# Exploring the interface between a minibinder and a Bacillus YhzD-like protein

The surface that this binder covered on the YhzD-like protein from Bacillus combined exposed strand edges, a patch of leucine and isoleucine side chains, and a border of lysines. Such a surface offers a partner backbone hydrogen bonds, hydrophobic packing and salt bridges.

Target sequence: MSKQQYAYRVAFYLSNGKEVSGRITHHEDPETYLKAIEGLIEKEKPILIKKLGTIIQSKYITHVKIVEVIVC

Starting minibinder, 73 residues: MRIRKRREERRGSVREVWYDFYDDRGRLVAKVDVEERDDGTIPIDAELGDMSEEELEEFYRLLARELGAELAQ

Co-folded model of the target and the binder:
């Protein structure tokens, strides 16, 4: 049984004007991933993003966008 | 897997911490440099050795717990 995969770029925009972004391949569709990220941001703790290999302080995140979606 | 804080320095508003990760056989499998800045970013520089998928999952769990972070994909 084949698995649905999605590839997309996630971009985090910070209050100091910086952008932290990268490409993710994941079995969850981008809308579901975005909702999960928004839930983590509400916890106001740092977020370690495995696929990007980085940590972002959630209180500095102004918004998140997902773009360049490819269904594999 | 076991995490060990190798060194910690504070330079003004910036805190830098170095971690070493060892597998259950005592082999060094990762070296991590974390820089906690006051601008909302925590850059991570990591040198990863050969790890199984299970070991890599444990590595991220330990690192996130050490830093008080939520883990996301």
């Amino acid at each position: 049984m084949s698995k649905q995969q999605y590839a997309y770029r996630v971009a985090f925009y910070l209050s100091n004007g910086k952008e932290v972004s990268g490409r993710i391949t994941h079995h969850e569709d981008p809308e579901t991933y975005l909702k999960a990220i928004e839930g983590l941001i509400e916890k106001e703790k740092p977020i370690l993003i495995k696929k990007l290999g980085t940590i972002i302080q959630s209180k500095y995140i102004t918004h998140v966008k997902i773009v360049e979606v490819i269904v594999c | 897997m076991r995490i060990r804080k190798r060194r910690e320095e504070r330079r003004g508003s910036v805190r830098e911490v170095w971690y070493d990760f060892y597998d259950d056989r005592g082999r060094l499998v990762a070296k991590v440099d974390v820089e906690e800045r006051d601008d909302g970013t925590i850059p991570i520089d990591a040198e990863l050795g050969d790890m199984s998928e299970e070991e890599l999952e444990e590595f991220y769990r330990l690192l996130a717990r050490e830093l008080g972070a939520e883990l996301a994909q």

All structures and outcomes here were computed rather than measured, so every statement about binding is a prediction.

At the start, the binder held the target with two strands. In its fourth strand, G40 and I42 made backbone hydrogen bonds with target Q57 and I55. In its fifth, E70 and A72 paired with the backbone of target P46, L48 and K50. The binder's helix added Y60, L63 and L67, which lay over target L48, K50 and I55.

Each candidate was made from the template, meaning the best design so far, and edits were carried forward only when the candidate ranked higher. All edits refer to binder residues.

## 1. Y60V/A69F

Binder Y60, in the helix, rested against target L48 and K50, while A69, in the following loop, touched target P46. Replacing them with valine and phenylalanine was predicted to be very harmful. The candidate could not be placed reliably on the target, leaving its contacts unknown. Lost packing at one site, crowding at the other, or both could have been responsible.

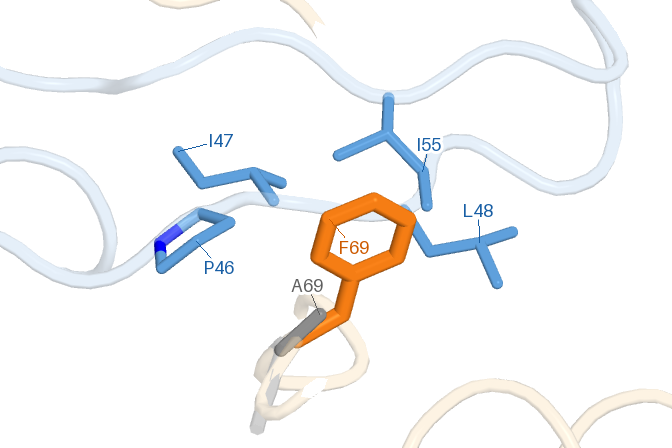
A69F laid onto the template's pose, with the old side chain gray, the new one orange, and target P46, I47, L48 and I55 blue. Throughout, dashed lines are the polar contacts of just the one model drawn; the discussion ignores those that don't recur across predictions.

## 2. Y60Q/A69L

Here glutamine replaced the tyrosine over target L48 and K50, and leucine replaced the alanine beside target P46. The candidate ranked far lower than the template, and no dependable bound arrangement emerged. An aromatic ring had again been removed while the loop gained bulk, so the two effects could not be separated.

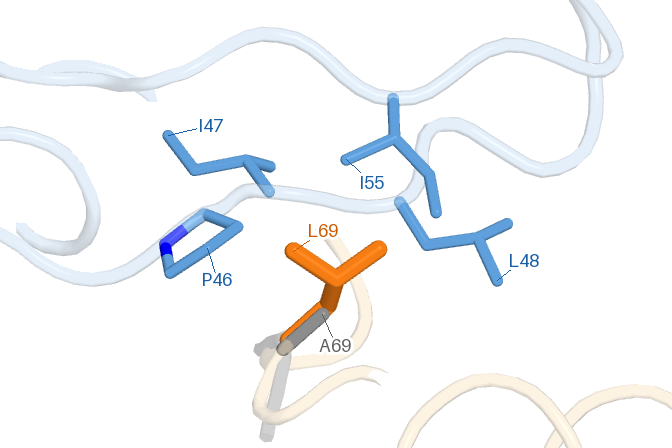
A69L superimposed on the template's pose, among target P46, I47, L48 and I55.

## 3. I42V/A64E

Binder I42 paired with the backbone of target I55 and leaned on target I55 and Q57, while A64, in the helix, just grazed target L48. With both edited, predicted affinity was much lower. The binder's position became uncertain. Valine may have thinned the strand's packing, or glutamate may have brought a charge too near the hydrophobic patch.

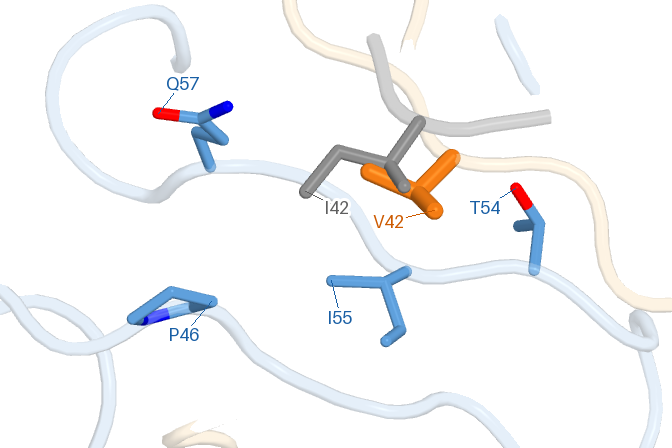
I42V with target P46, T54, I55 and Q57.

## 4. L71K

In the binder's fifth strand, L71 lay against target L48 and K50. Changing it to lysine was predicted to diminish binding. The new residue made only glancing contact with target L40 and L48. The likely cost was lost hydrophobic packing, perhaps compounded by placing a positive charge near target K50.

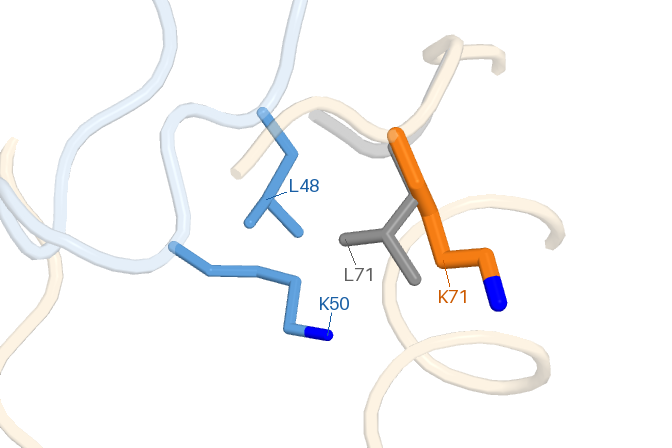
L71K beside target L48 and K50.

## 5. R37E

Binder R37, in the third strand, sat close to the similarly charged target K18, and this edit reversed its charge. The change was predicted to be harmless but brought no gain, so the template stayed. E37 formed no lasting contact with the target. The original repulsion probably mattered little, as is common when flexible charges are screened by water.

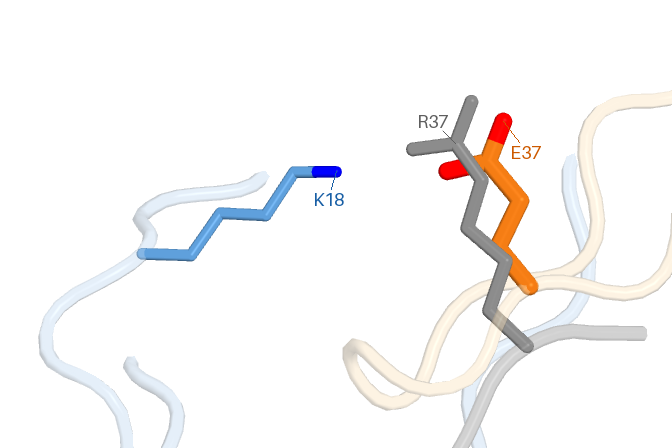
R37E near target K18.

## 6. Y60Q/A69T

Glutamine again replaced the tyrosine covering target L48 and K50, now with threonine in place of the alanine at target P46. This pair was predicted to be severely damaging, and it yielded no trustworthy model of the complex. Threonine is smaller than leucine, so either modest branching in the loop was already too much or the loss of tyrosine was costly by itself, and possibly both.

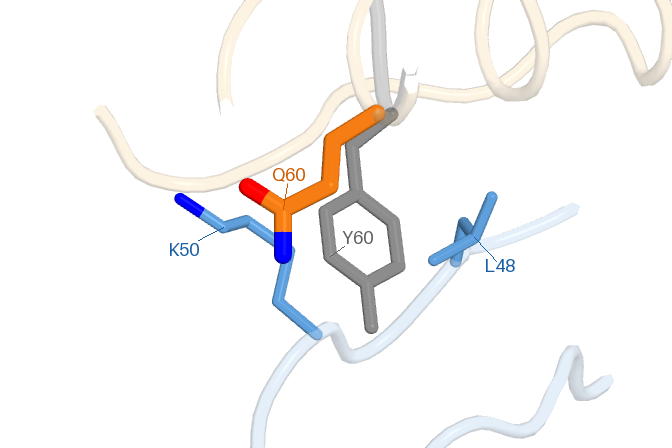
Y60Q overlaid on the template's pose, with target L48 and K50.

## 7. Q73H

The binder's terminal residue, Q73, touched target H26. With histidine there, the candidate ranked about level with the template and was not kept. H73 retained that contact and made a backbone hydrogen bond with target K51. Such a bond needs no particular side chain, and at a mobile chain end it may have been worth little.

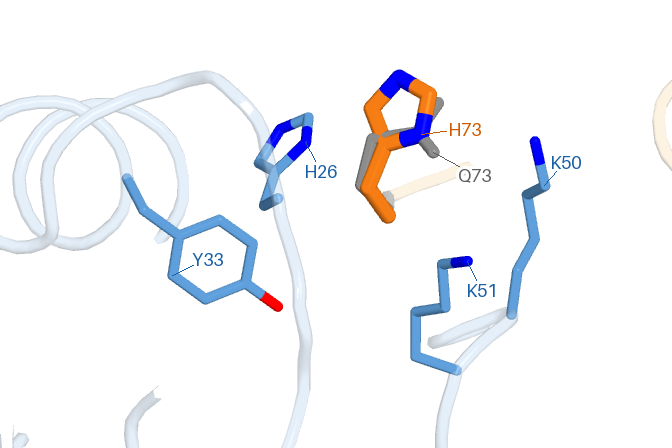
Q73H among target H26, Y33, K50 and K51.

## 8. L67H

Near the end of the binder's helix, L67 rested on target I55. Histidine at this position was predicted to boost binding greatly, and the candidate became the template.

H67 still touched target I55, and the differences appeared around it. The backbone of binder I42 gained a hydrogen bond to target T54, binder I44 paired with the backbone of target G53, and binder A69 reached target I47. Binder D39 lost its backbone hydrogen bond to target N16. The flat ring may have let the neighboring strands settle more closely, although its own contact did not explain the gain.

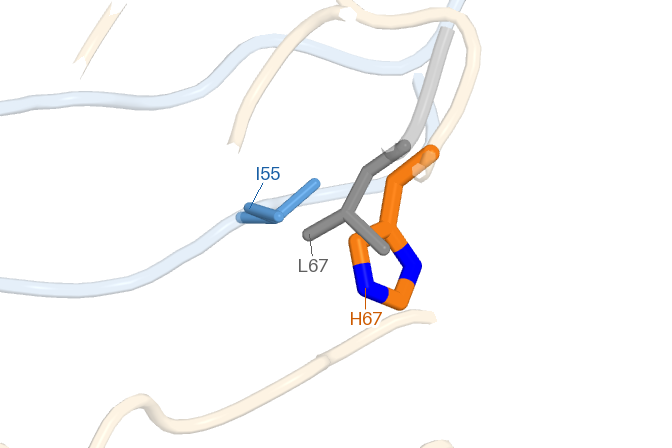
L67H against target I55.

## 9. Y60A

On the template now carrying H67, the tyrosine spanning target L48 and K50 was cut back to alanine. Predicted affinity was lower. A60 still touched target K50 but no longer reached target L48, which suggested that covering this leucine was part of the ring's contribution.

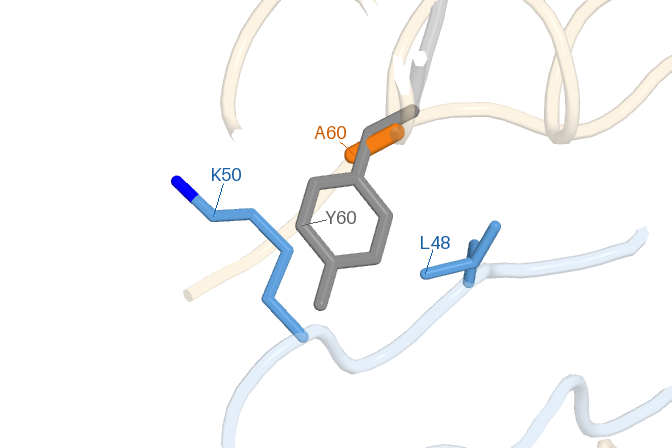
Y60A with target L48 and K50.

## 10. A69I

Binder A69 now nestled against target P46 and I47. Exchanging it for isoleucine was predicted to be highly damaging, and no convincing placement of the binder was found. Because this edit stood alone, it showed that a larger residue here was enough to cause the drop. The space probably suited a methyl group but not a branched side chain.

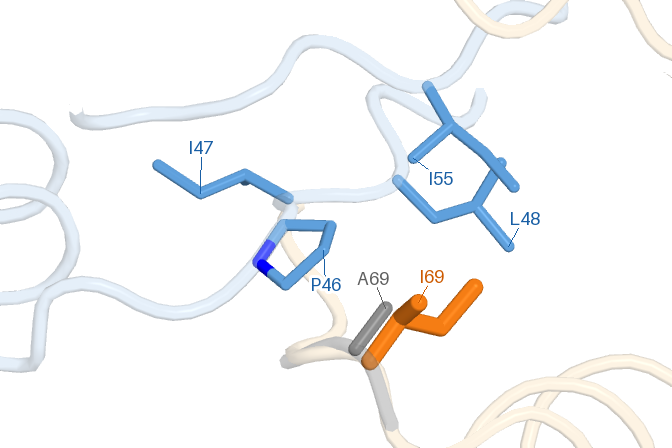
A69I among target P46, I47, L48 and I55.

## 11. Y60Q

This time glutamine alone replaced the tyrosine over target L48 and K50. The candidate ranked far below the template. Like alanine, Q60 kept contact with target K50 and lost target L48, yet it fared worse despite being larger. The contacts did not explain that difference, though a polar amide may be especially ill suited to a site beside leucine.

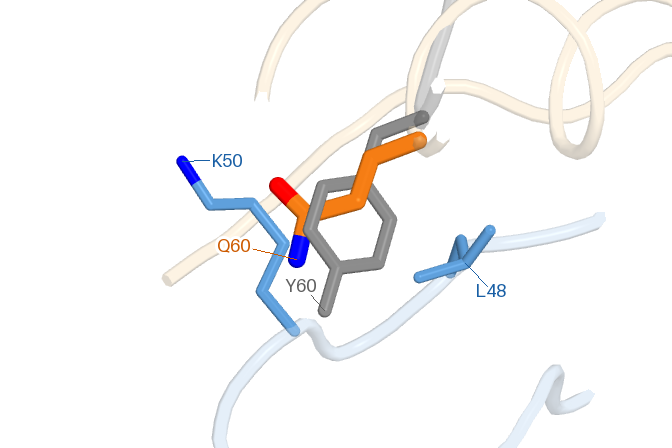
Y60Q beside target L48 and K50.

## 12. Y60S/E70R

Serine replaced the ring on target L48 and K50, and arginine replaced binder E70, which touched target L40 and formed salt bridges with target K43 and K45. Together the edits were predicted to diminish binding sharply.

S60 touched only target K50. R70 preserved the backbone pairing and the packing against target L40 and K45, but the salt bridges were gone. A positive charge among lysines was plausibly unfavorable, although losing the tyrosine could have accounted for much of the drop.

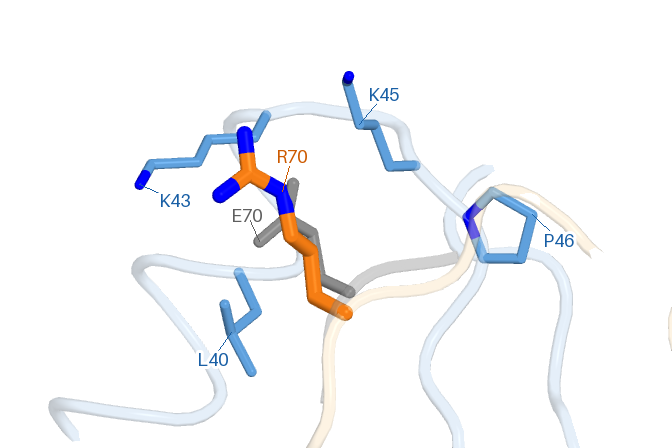
E70R with target L40, K43, K45 and P46.

## 13. D33E

Binder D33, in the third strand, had no persistent contact with the target. Lengthening it to glutamate was predicted to be tolerated, without benefit, and the template was retained. E33 also stayed clear of the target, so the edit presumably just shifted the same charge outside the interface.

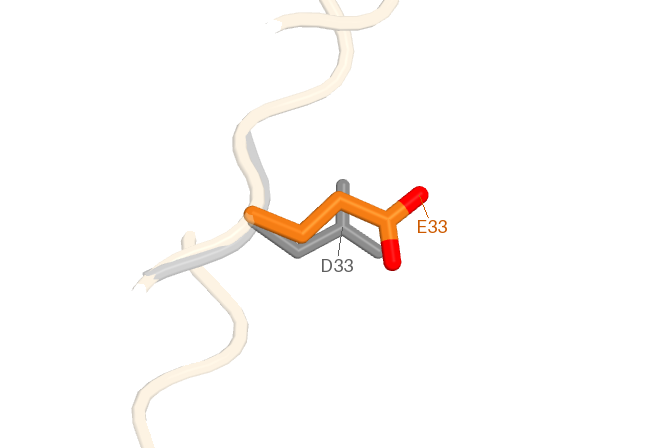
D33E, with no target residue close enough to be drawn.

## 14. A69W/Q73W

Tryptophan replaced both binder A69, beside target P46 and I47, and binder Q73, which in this template touched target H26 and paired with the backbone of target K51. Predicted affinity was far lower.

W69 lay against target P46, L48 and I55, while W73 met target H26 and K51 and formed hydrogen bonds with target T25, H26 and Y33. Although further packing appeared elsewhere, the binder's fourth strand lost its hydrogen bonds to target G53 and T54 and its contact with target L48. The added contacts apparently could not make up for a less well seated strand.

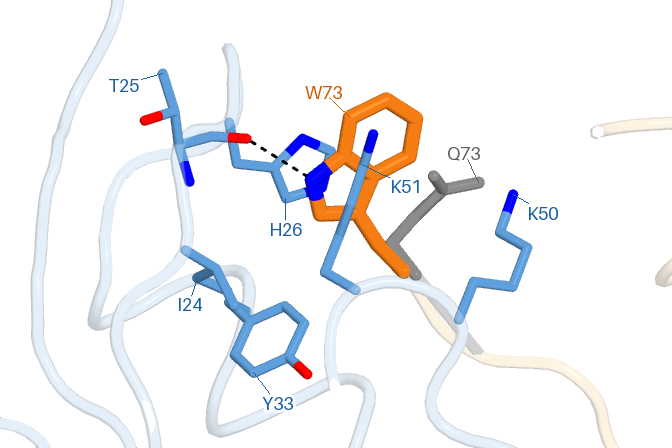
Q73W among target I24, T25, H26, Y33, K50 and K51.

## 15. D38L

Binder D38, in a loop, only brushed the target's own Y60. Leucine there left the ranking essentially unchanged and was not carried forward. L38 made the same faint contact, and binder Q73 picked up packing against target Y33. A hydrophobic residue probably offered little where it had so little surface to bury against.

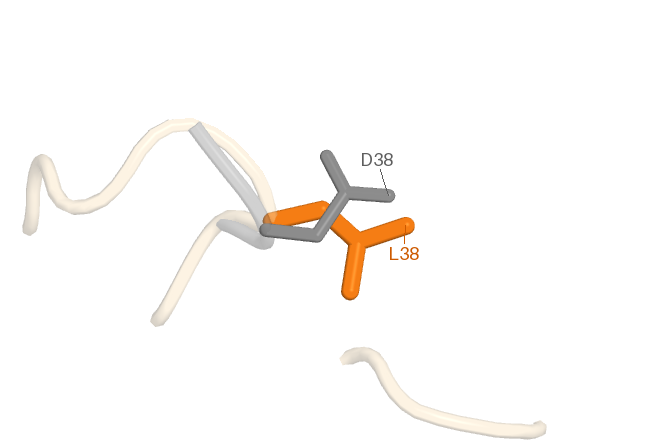
D38L, with no target residue within drawing distance.

## 16. A69W

The alanine next to target P46 and I47 became tryptophan, with the terminus left alone. This was predicted to be very harmful. W69 again reached target P46, L48 and I55, and again binder I42 lost its bond to target T54 while binder I44 lost its bond to target G53 and its packing on target L48. This edit alone thus reproduced the disruption in candidate 14, probably by wedging the partners apart.

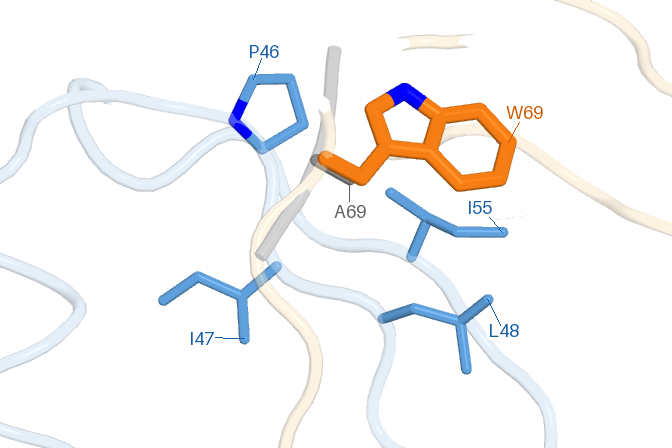
A69W with target P46, I47, L48 and I55.

## 17. Y60W/A72L

Tryptophan replaced the tyrosine over target L48 and K50, and leucine replaced binder A72, which had engaged those same residues only through backbone hydrogen bonds. The combination was predicted to be advantageous, and both edits joined H67 in the template.

W60 kept the tyrosine's contacts. L72 maintained the strand pairing and extended into a hydrophobic pocket lined by target Y33, I37, L40, I47 and I49. Binder Q73 traded its contacts with target H26 and K51 for a hydrogen bond to target K50. Filling the pocket while keeping an aromatic cover on target L48 was a plausible explanation, but neither edit was tested alone.

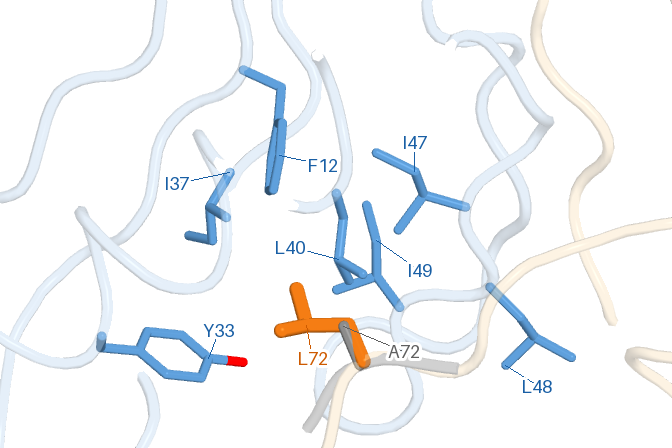
A72L among target F12, Y33, I37, L40, I47, L48 and I49.

## 18. D45P/E54R

Neither binder D45, in the fourth strand, nor binder E54, in the helix, made sustained contact with the target. With proline and arginine in their places, the candidate ranked lower. The new residues made no stable contact either, so direct interactions did not explain the result. Proline may have distorted the strand beside binder I44, or the added net positive charge may have suited the target's lysines poorly.

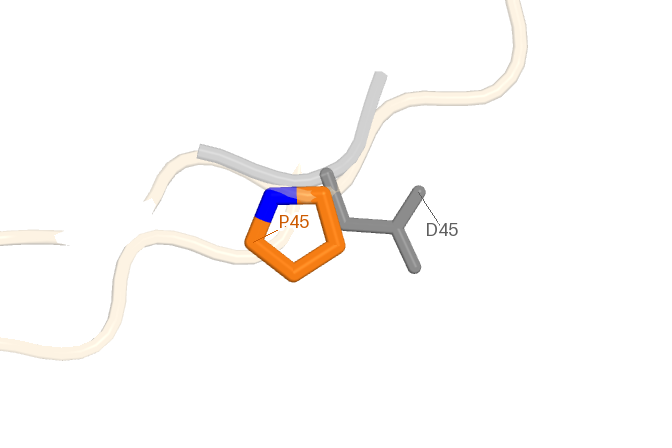
D45P, with no target residue near enough to show.

## 19. I44L/E54R

Binder I44 lay against target L48, G53, T54 and I55 and paired with the backbone of that glycine. It became leucine, while E54, away from the interface, again became arginine. Predicted affinity was about the same, so the template stood. L44 reproduced the isoleucine's contacts, and R54 remained unengaged. This pointed toward proline as the likelier problem in candidate 18, without proving it.

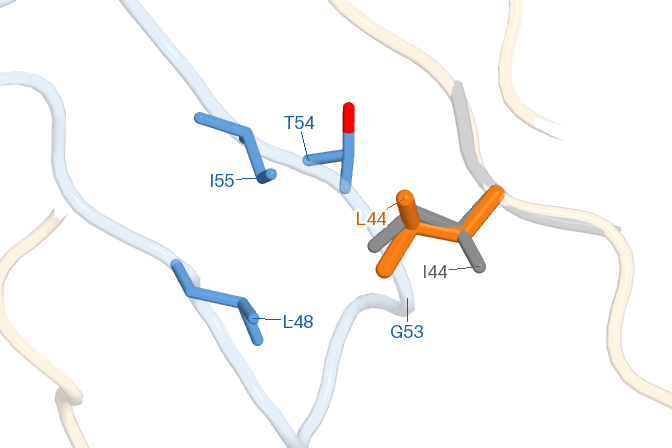
I44L with target L48, G53, T54 and I55.

## The best design

The best design was candidate 17, which carried Y60W/L67H/A72L relative to the start. It ranked far higher than the starting minibinder, and its interface was modeled with confidence.

Final sequence: MRIRKRREERRGSVREVWYDFYDDRGRLVAKVDVEERDDGTIPIDAELGDMSEEELEEFWRLLAREHGAELLQ

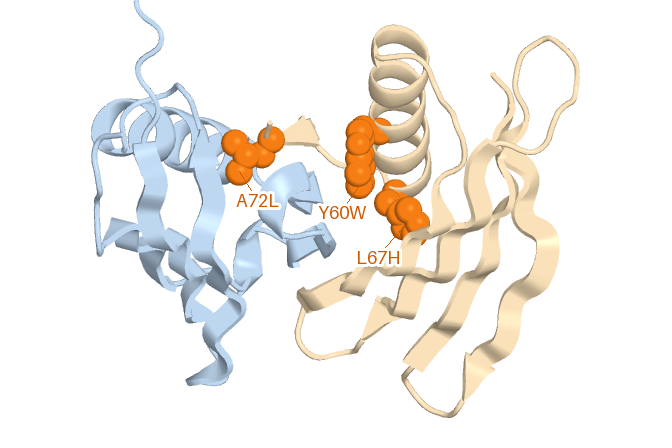
The final complex, with the target pale blue, the binder pale orange, and side chains that differ from the start as orange spheres.

## What this target wants from a binder

The predictions favored a binder that paired its backbone with two target segments, P46 to K50 and G53 to Q57, and covered the hydrophobic residues between them. At binder position 60 they favored a large aromatic side chain, tyrosine or tryptophan, able to reach target L48. Histidine at binder position 67 gave the clearest gain from a single edit, apparently through closer strand pairing. Leucine at position 72 filled a hydrophobic pocket, though it shared its credit with W60.

Elsewhere on the binder, the favored designs kept alanine at 69, isoleucine at 42, isoleucine or leucine at 44, and leucine at 71. They also kept glutamate at 70, facing target K43 and K45, although the roles of positions 42 and 70 were never isolated. Single edits at binder positions 33, 37, 38 and 73 made little difference.

The predictions argued against bulk at binder position 69, small or polar nonaromatic residues at 60, lysine at 71 and, less certainly, proline at 45. Extra side-chain contacts accompanied higher predicted affinity only when the backbone pairing of both binder strands was preserved.